Client: The target is a chromo domain-containing protein from Herpotrichiellaceae: MKQKTMQQIIPSNFIDKHKLEDFLSTTNDPSSFKVTRKLDKYHIQYFIVNGKPPRELSWEDVAMLKR

The starting binder is a nanobody: QGQLVESGGGLVQPGGSLRLSCADAGDFSISNTHAWYRQAPGKERELVARIFLDILFAYADFVKGRFTISRDNAKSTLYLQMNSLKPEDTAMYYCARANGGGYRDSDYLYWGQGTRVTVSA

In silico complex, binder last:
Amino acid sequence: MKQKTMQQIIPSNFIDKHKLEDFLSTTNDPSSFKVTRKLDKYHIQYFIVNGKPPRELSWEDVAMLKR
Amino acid sequence: QGQLVESGGGLVQPGGSLRLSCADAGDFSISNTHAWYRQAPGKERELVARIFLDILFAYADFVKGRFTISRDNAKSTLYLQMNSLKPEDTAMYYCARANGGGYRDSDYLYWGQGTRVTVSA
């Protein structure tokens, strides 16, 4: 069973959703995050899966993901 | 210790609203992370929300869109707008600052003394 833990909100400007999801998959189980776009922001819902906490984005990650 | 001072706590009915403020007389910069934490009696202190670079936000799941963190860099003040308050939100609320990114609880080296929020019928 997976448990919601936190939500991260980042700007969506100049960040491709597929690139964001691909990056999150490199450091997280695909079932441990869900990305939703709301207006000019991405909302990233994180989950604990099998007791493993997710690895959230750092500011460096966000900067690297911009086009 | 006297660099972070919270205010705005109080007694409020369920469904009500409060705005917490934190004056940060220390190194107030967008390149530092500011956060709100809370602690209810008998529970561990937990992250409520944090803000970094004024563009990176995180919220604990229990917030569910009810709270908004913000800061006014000109006034060196951090805010937490709390709406749709529930009895479960009753806790001491603390502001905190980390130098740089504040991704772990241990990154926060500077803490206020807290402001009490009580939500009861």
């Amino acid at each position: 069973m997976k448990q919601k833990t936190m939500q991260q909100i980042i700007p969506s400007n100049f960040i491709d959703k597929h690139k964001l999801e691909d990056f999150l998959s490199t450091t997280n189980d695909p079932s441990s995050f869900k990305v939703t776009r709301k207006l000019d922001k991405y909302h990233i819902q994180y989950f604990i899966v099998n007791g493993k906490p997710p690895r959230e984005l750092s500011w460096e990650d966000v900067a690297m993901l911009k086009r | 210790q006297g660099q972070l001072v919270e205010s705005g706590g109080g007694l409020v009915q369920p469904g009500g609203s409060l705005r917490l403020s934190c004056a940060d007389a220390g190194d107030f910069s967008i390149s530092n992370t500011h956060a709100w934490y809370r602690q209810a009696p008998g529970k561990e202190r937990e992250l409520v929300a944090r803000i970094f670079l004024d563009i990176l936000f995180a919220y604990a799941d229990f917030v569910k869109g009810r709270f908004t963190i913000s800061r006014d860099n000109a006034k060196s003040t951090l805010y937490l707008q709390m709406n749709s308050l529930k009895p479960e939100d009753t806790a001491m609320y603390y502001c905190a600052r980390a130098n740089g990114g504040g991704y772990r609880d241990s990154d926060y080296l500077y803490w206020g003394q807290g402001t009490r929020v009580t939500v009861s019928a």

Where do they meet?

Consultant: With each chain numbered sequentially, binder Phe57, Tyr59 and Asp61 pair backbone to backbone with a target strand at Ile9, Gln7 and Thr5. The binder's CDR2 also covers Trp59 on a target helix, while CDR3 reaches the target loop around Glu56. All structures and binding effects here are computed, not measured, and may be mistaken.

Client: What does Arg50Gly/Phe52Leu/Phe57Ile do? In CDR2, Arg50 forms a salt bridge with target Glu56, Phe52 rests on target Trp59, and Phe57 pairs with the strand.

Consultant: Predicted affinity falls sharply. No reliable pose emerges, so the missing salt bridge and aromatic rings are only possible causes.

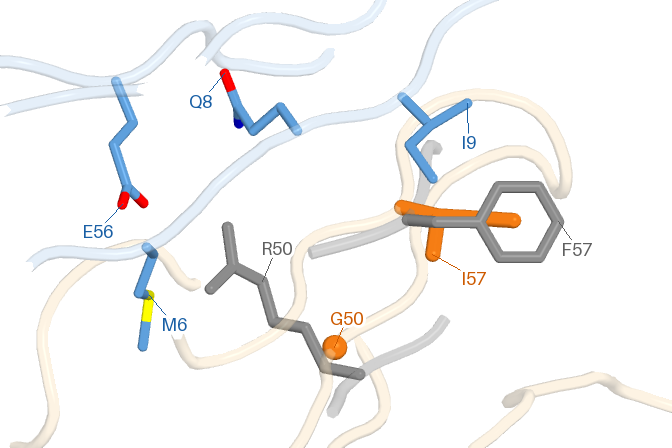
Phe57Ile and Arg50Gly near target Ile9 and Glu56, with old side chains gray, new ones orange and target residues blue. Dashes in these pictures mark polar contacts in a single prediction; a bond that most other predictions lack is treated as absent in the text.

Client: And Leu53Pro/Leu56Lys/Ala58Lys? Both leucines touch target Trp59, Leu56 also meets target Ile10 and Val62, and Ala58 grazes the strand and target Glu56.

Consultant: This is predicted to bind far more weakly. Its placement is uncertain, but lysine may suit the hydrophobic patch poorly, and proline could distort CDR2.

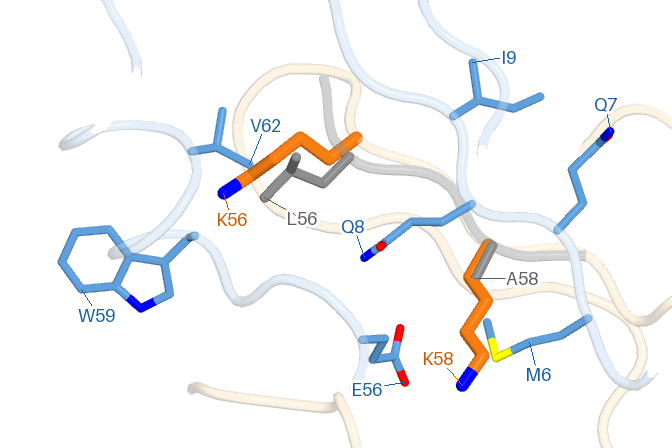
Leu56Lys and Ala58Lys, overlaid on the earlier pose, near target Gln8, Trp59 and Val62.

Client: What about Ala58Phe alone, at that lightly touching position?

Consultant: Predicted binding is reduced. There is no dependable pose; perhaps the ring is too bulky between the strand and target Glu56.

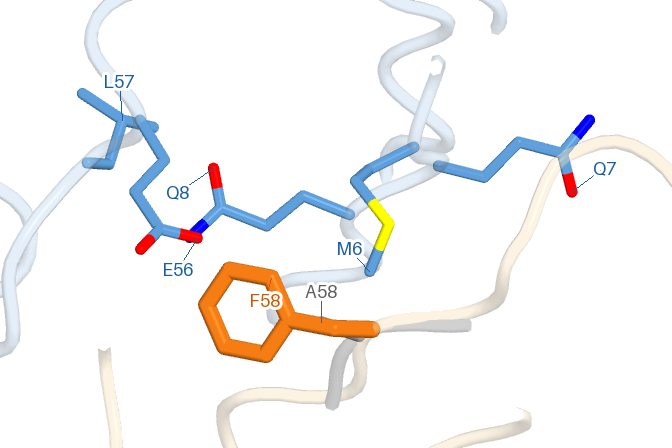
Ala58Phe beside target Met6, Gln8 and Glu56.

Client: Arg50Asp/Phe52Val/Leu56Met changes the salt-bridging arginine and two neighbors of target Trp59. What happens?

Consultant: It is expected to reduce affinity. The geometry is unresolved, though aspartate could repel target Glu56.

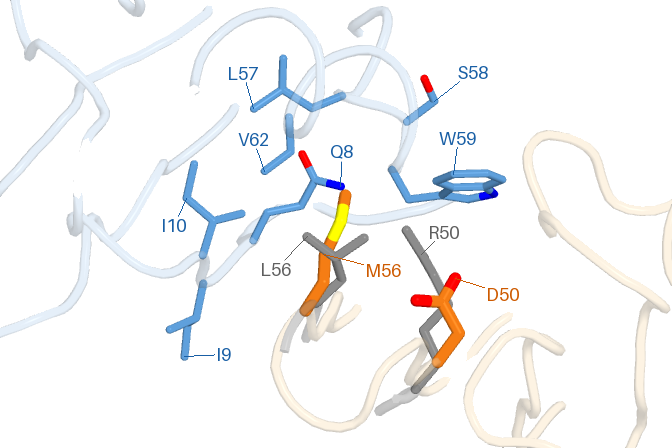
Leu56Met and Arg50Asp with target Ile10, Trp59 and Val62.

Client: And Arg50Lys/Ala58Phe/Tyr103Val? Besides the salt bridge and the small alanine, this changes a CDR3 tyrosine that lies against target Glu56 and Ser58 and hydrogen-bonds to target Trp59's backbone.

Consultant: Predicted binding is greatly reduced, so the starting design remains the reference, our best so far. Without a trustworthy pose, the mutations' effects cannot be separated.

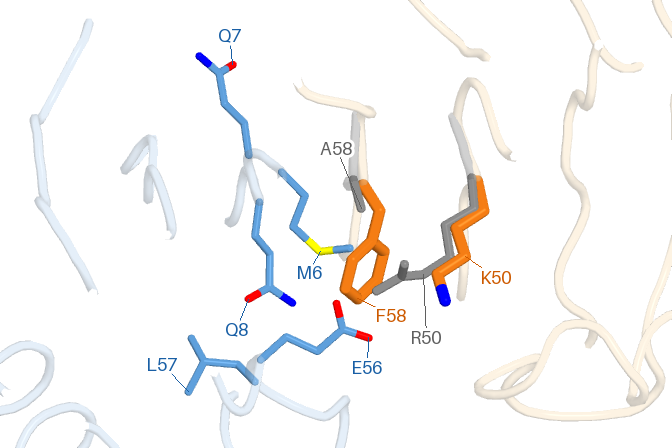
Ala58Phe and Arg50Lys near target Met6 and Glu56.

Client: How does Ala58Thr fare, replacing the alanine that skims the strand?

Consultant: Predicted affinity rises, and this becomes the reference. Thr58 packs against target Met6 and hydrogen-bonds to target Glu56, while binder Phe57 settles onto target Ile9. A small side chain with both methyl and hydroxyl groups seems to suit this partly polar spot.

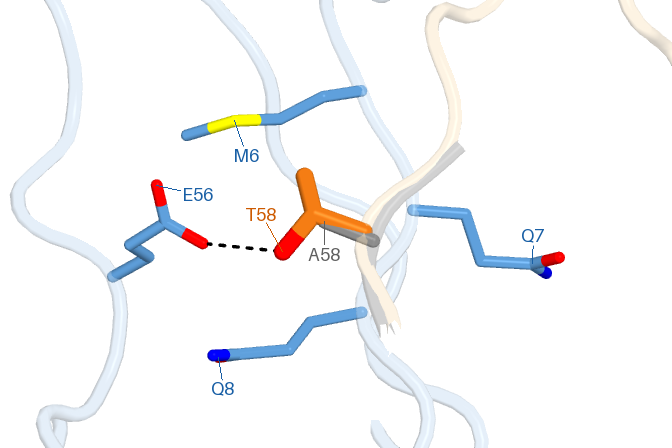
Ala58Thr among target Met6, Gln8 and Glu56.

Client: The next step is Phe52Tyr/Tyr59Ile/Tyr103Gln. On the target, Phe52 touches Trp59, Tyr59 contacts Gln7 and Ile9, and Tyr103 meets Ser58 and Trp59's backbone.

Consultant: It is predicted to bind more tightly, and all three carry forward. Tyr52 adds a hydrogen bond to target Trp59, Ile59 keeps only the backbone pairing, and Gln103 bonds to target Glu56's backbone. Binder Thr58 also engages target Gln8. The new polar contacts may outweigh packing lost at target Ile9 and Ile10.

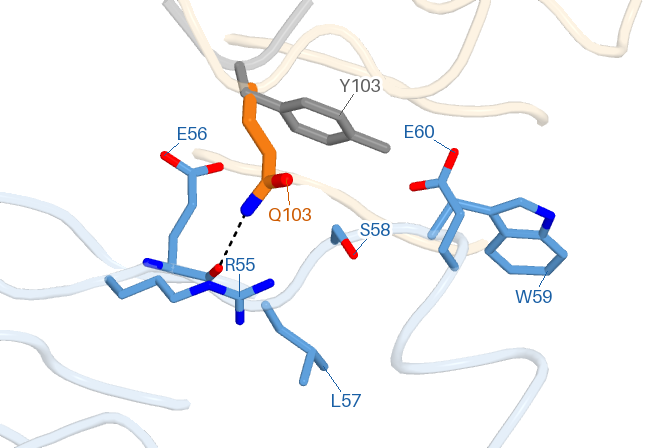
Tyr103Gln beside target Glu56, Ser58 and Trp59.

Client: What of Gly101Ser, where the CDR3 glycine just brushes target Glu60?

Consultant: Predicted affinity drops steeply. Ser101 touches target Trp59, but that tryptophan loses its hydrogen bond with binder Tyr52 and its contact with binder Ile55. Even a small side chain here may disturb its neighbors.

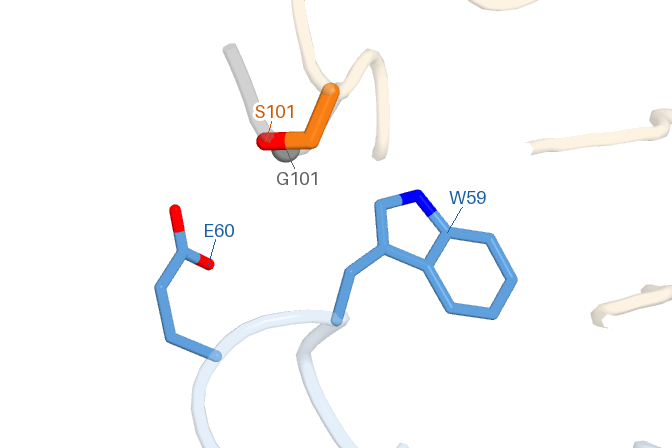
Gly101Ser near target Trp59 and Glu60.

Client: And the reversion Gln103Tyr? The glutamine holds target Glu56's backbone and touches target Ser58.

Consultant: The variant is predicted to bind much more weakly. Tyrosine lies against both residues without the backbone bond, and binder Thr58 loses target Gln8. This isolates glutamine's advantage in this design, plausibly through its hydrogen-bonding amide.

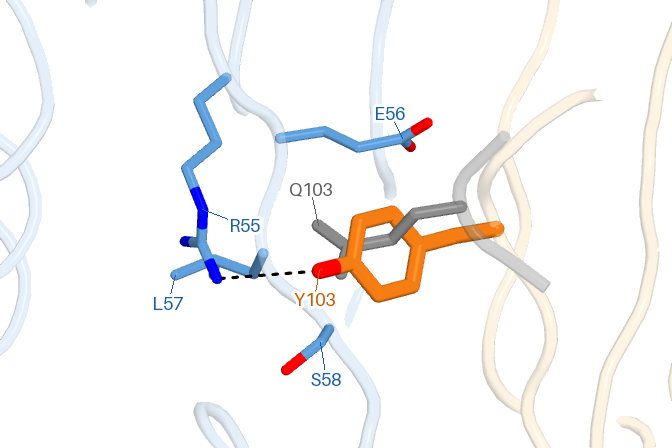
Gln103Tyr beside target Glu56 and Ser58.

Client: What about Thr58Ser/Ile59Tyr/Gln103Ile? Thr58 contacts target Met6, Gln8 and Glu56, Ile59 pairs with target Gln7, and Gln103 holds the target loop.

Consultant: Predicted binding is reduced. Binder Tyr59 regains target Ile9, but Ser58 keeps only the bond to target Glu56, and Ile103 cannot hydrogen-bond through its side chain. Those losses probably dominate.

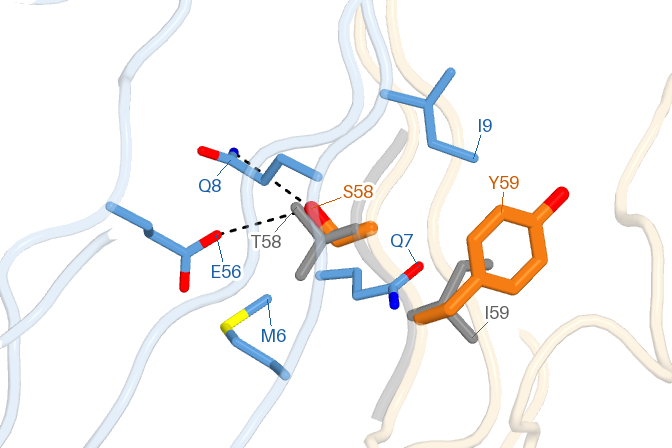
Thr58Ser and Ile59Tyr with target Met6, Gln8 and Ile9.

Client: And Phe57Trp? The phenylalanine currently offers just its backbone bond to target Ile9.

Consultant: This is expected to enhance affinity and becomes the reference. Trp57 keeps that bond and spreads over target Ile9, Pro11 and Lys41. The larger ring apparently compensates for contacts lost elsewhere, including some to target Trp59.

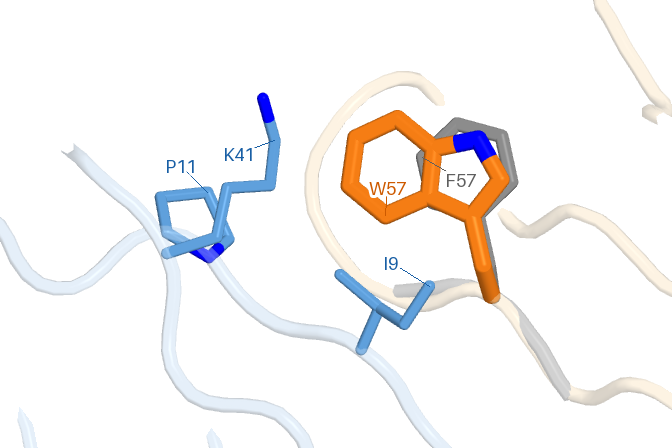
Phe57Trp with target Ile9, Pro11 and Lys41.

Client: What does Asp54Gly do? This CDR2 aspartate hardly reaches target Pro11.

Consultant: Predicted affinity falls a long way, and no convincing pose remains. Contacts don't explain it; glycine might loosen the CDR2 turn.

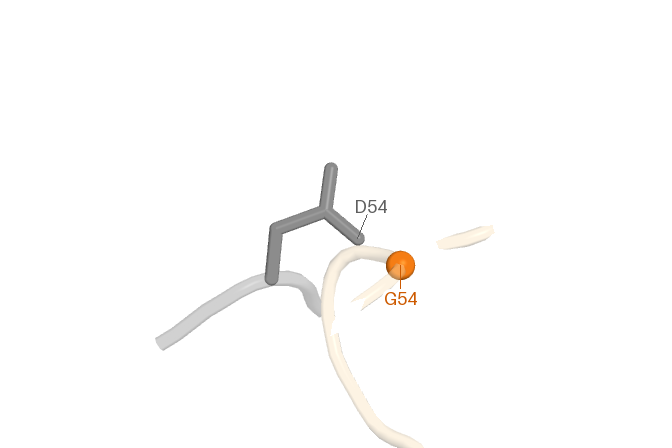
Asp54Gly, with no target residue close enough to draw.

Client: And Leu53Gly/Ile59Tyr/Asn99Arg? Leu53 and CDR3's Asn99 have no consistent contact now, while Ile59 sits against target Gln7.

Consultant: Predicted binding is improved, making this the reference. Binder Tyr59 keeps the backbone pairing and adds target Ile9, while binder Trp57 gains target Ile10. Gly53 and Arg99 make no lasting contact. The tyrosine is a plausible contributor, but nothing isolates it.

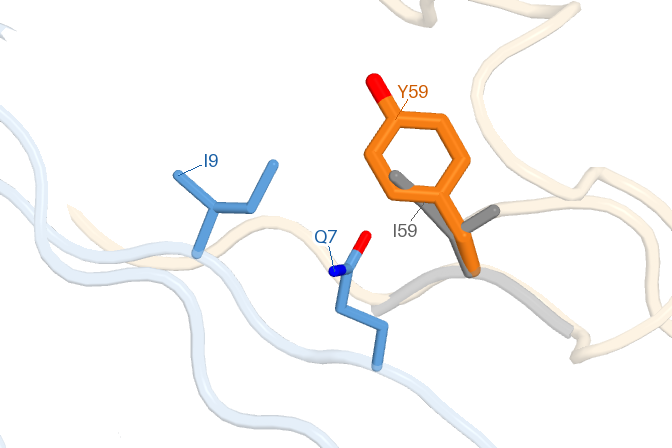
Ile59Tyr beside target Gln7 and Ile9.

Client: How about Ile55Met/Trp57Ile/Gln103Thr? Ile55 touches target Val62, Trp57 covers the patch around target Pro11, and Gln103 now bonds to target Leu57's backbone.

Consultant: It is expected to reduce affinity greatly. Met55 shifts to target Pro11, Ile57 retains only its backbone bond, and Thr103 scarcely reaches target Glu56. Shortening both 57 and 103 probably weakens two areas together.

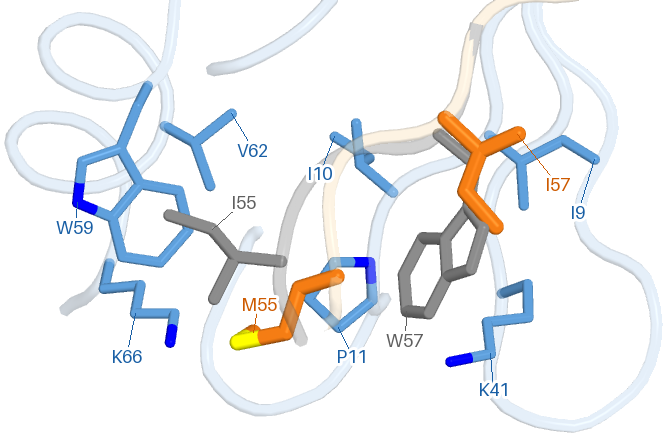
Trp57Ile and Ile55Met near target Pro11, Lys41 and Val62.

Client: And Tyr52Arg/Thr58Gln/Gly101Pro? Tyr52 rests on target Trp59, Gly101 grazes it, and Thr58 engages target Gln8.

Consultant: Predicted binding is far weaker. Arg52 and Pro101 stay by the tryptophan, and Gln58 adds target Met6 and Glu56, yet binder Arg50 loses its salt bridge. That loss may matter more than the added contacts.

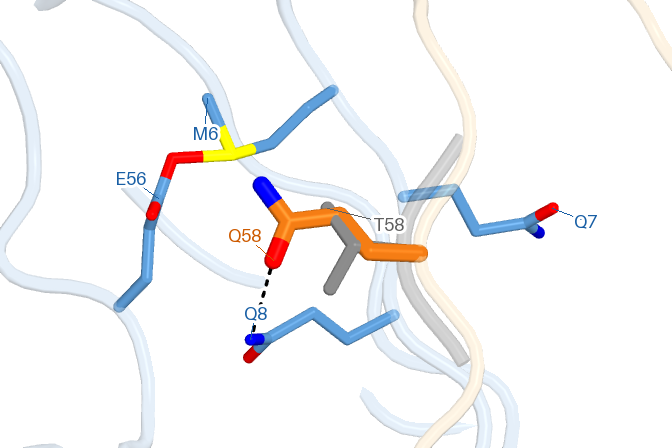
Thr58Gln among target Met6, Gln8 and Glu56.

Client: What about Trp57Ile alone? The tryptophan touches target Ile9, Ile10, Pro11 and Lys41.

Consultant: Predicted affinity falls. The backbone bond survives but the side-chain packing disappears, suggesting that this surface rewards a broad ring.

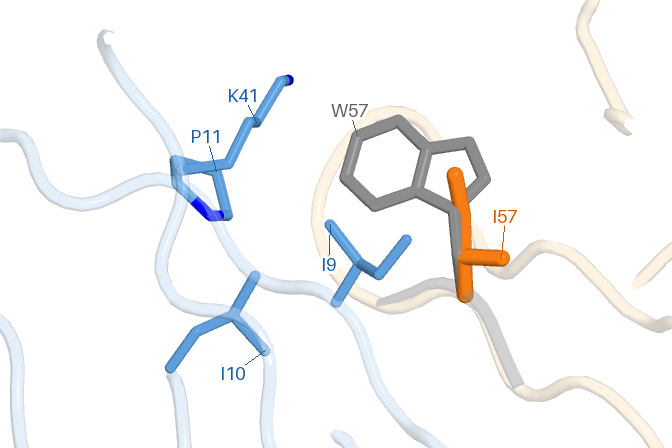
Trp57Ile with target Ile9, Ile10, Pro11 and Lys41.

Client: Which design is best overall?

Consultant: The one carrying Phe52Tyr/Leu53Gly/Phe57Trp/Ala58Thr/Asn99Arg/Tyr103Gln, with position 59 back to tyrosine. It is predicted to bind far more tightly than the start, with a confidently modelled interface.

Its sequence is: QGQLVESGGGLVQPGGSLRLSCADAGDFSISNTHAWYRQAPGKERELVARIYGDILWTYADFVKGRFTISRDNAKSTLYLQMNSLKPEDTAMYYCARARGGGQRDSDYLYWGQGTRVTVSA

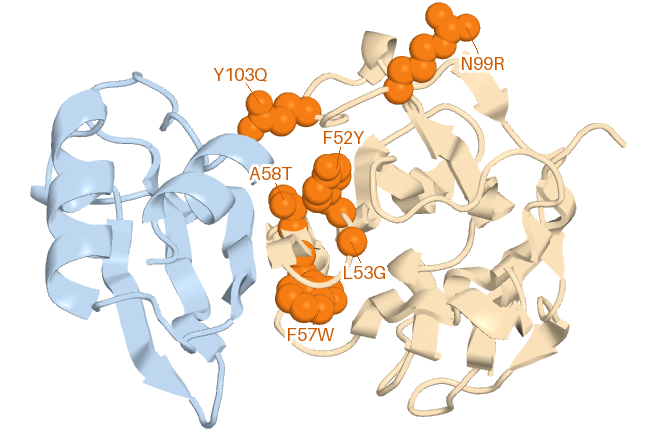
The final complex, with the target pale blue, the binder pale orange and side chains that differ from the start as orange spheres.

Client: So what does this target want from a binder?

Consultant: The predictions favor backbone pairing with its strand through binder positions 57 and 59, with a broad tryptophan at 57 and a compact, polar threonine at 58. At 103, they favor glutamine, which can bond to the target loop's backbone. Single mutations support those three side chains.

Less directly, they favor binder Arg50 opposite target Glu56, tyrosines at 52 and 59 against target Trp59 and Ile9 respectively, and hydrophobic residues at 55 and 56 against the helix. They argue against phenylalanine at 58, isoleucine at 57, and assuming that lightly touching residues are free to change, since Asp54Gly and Gly101Ser each sharply reduce predicted affinity.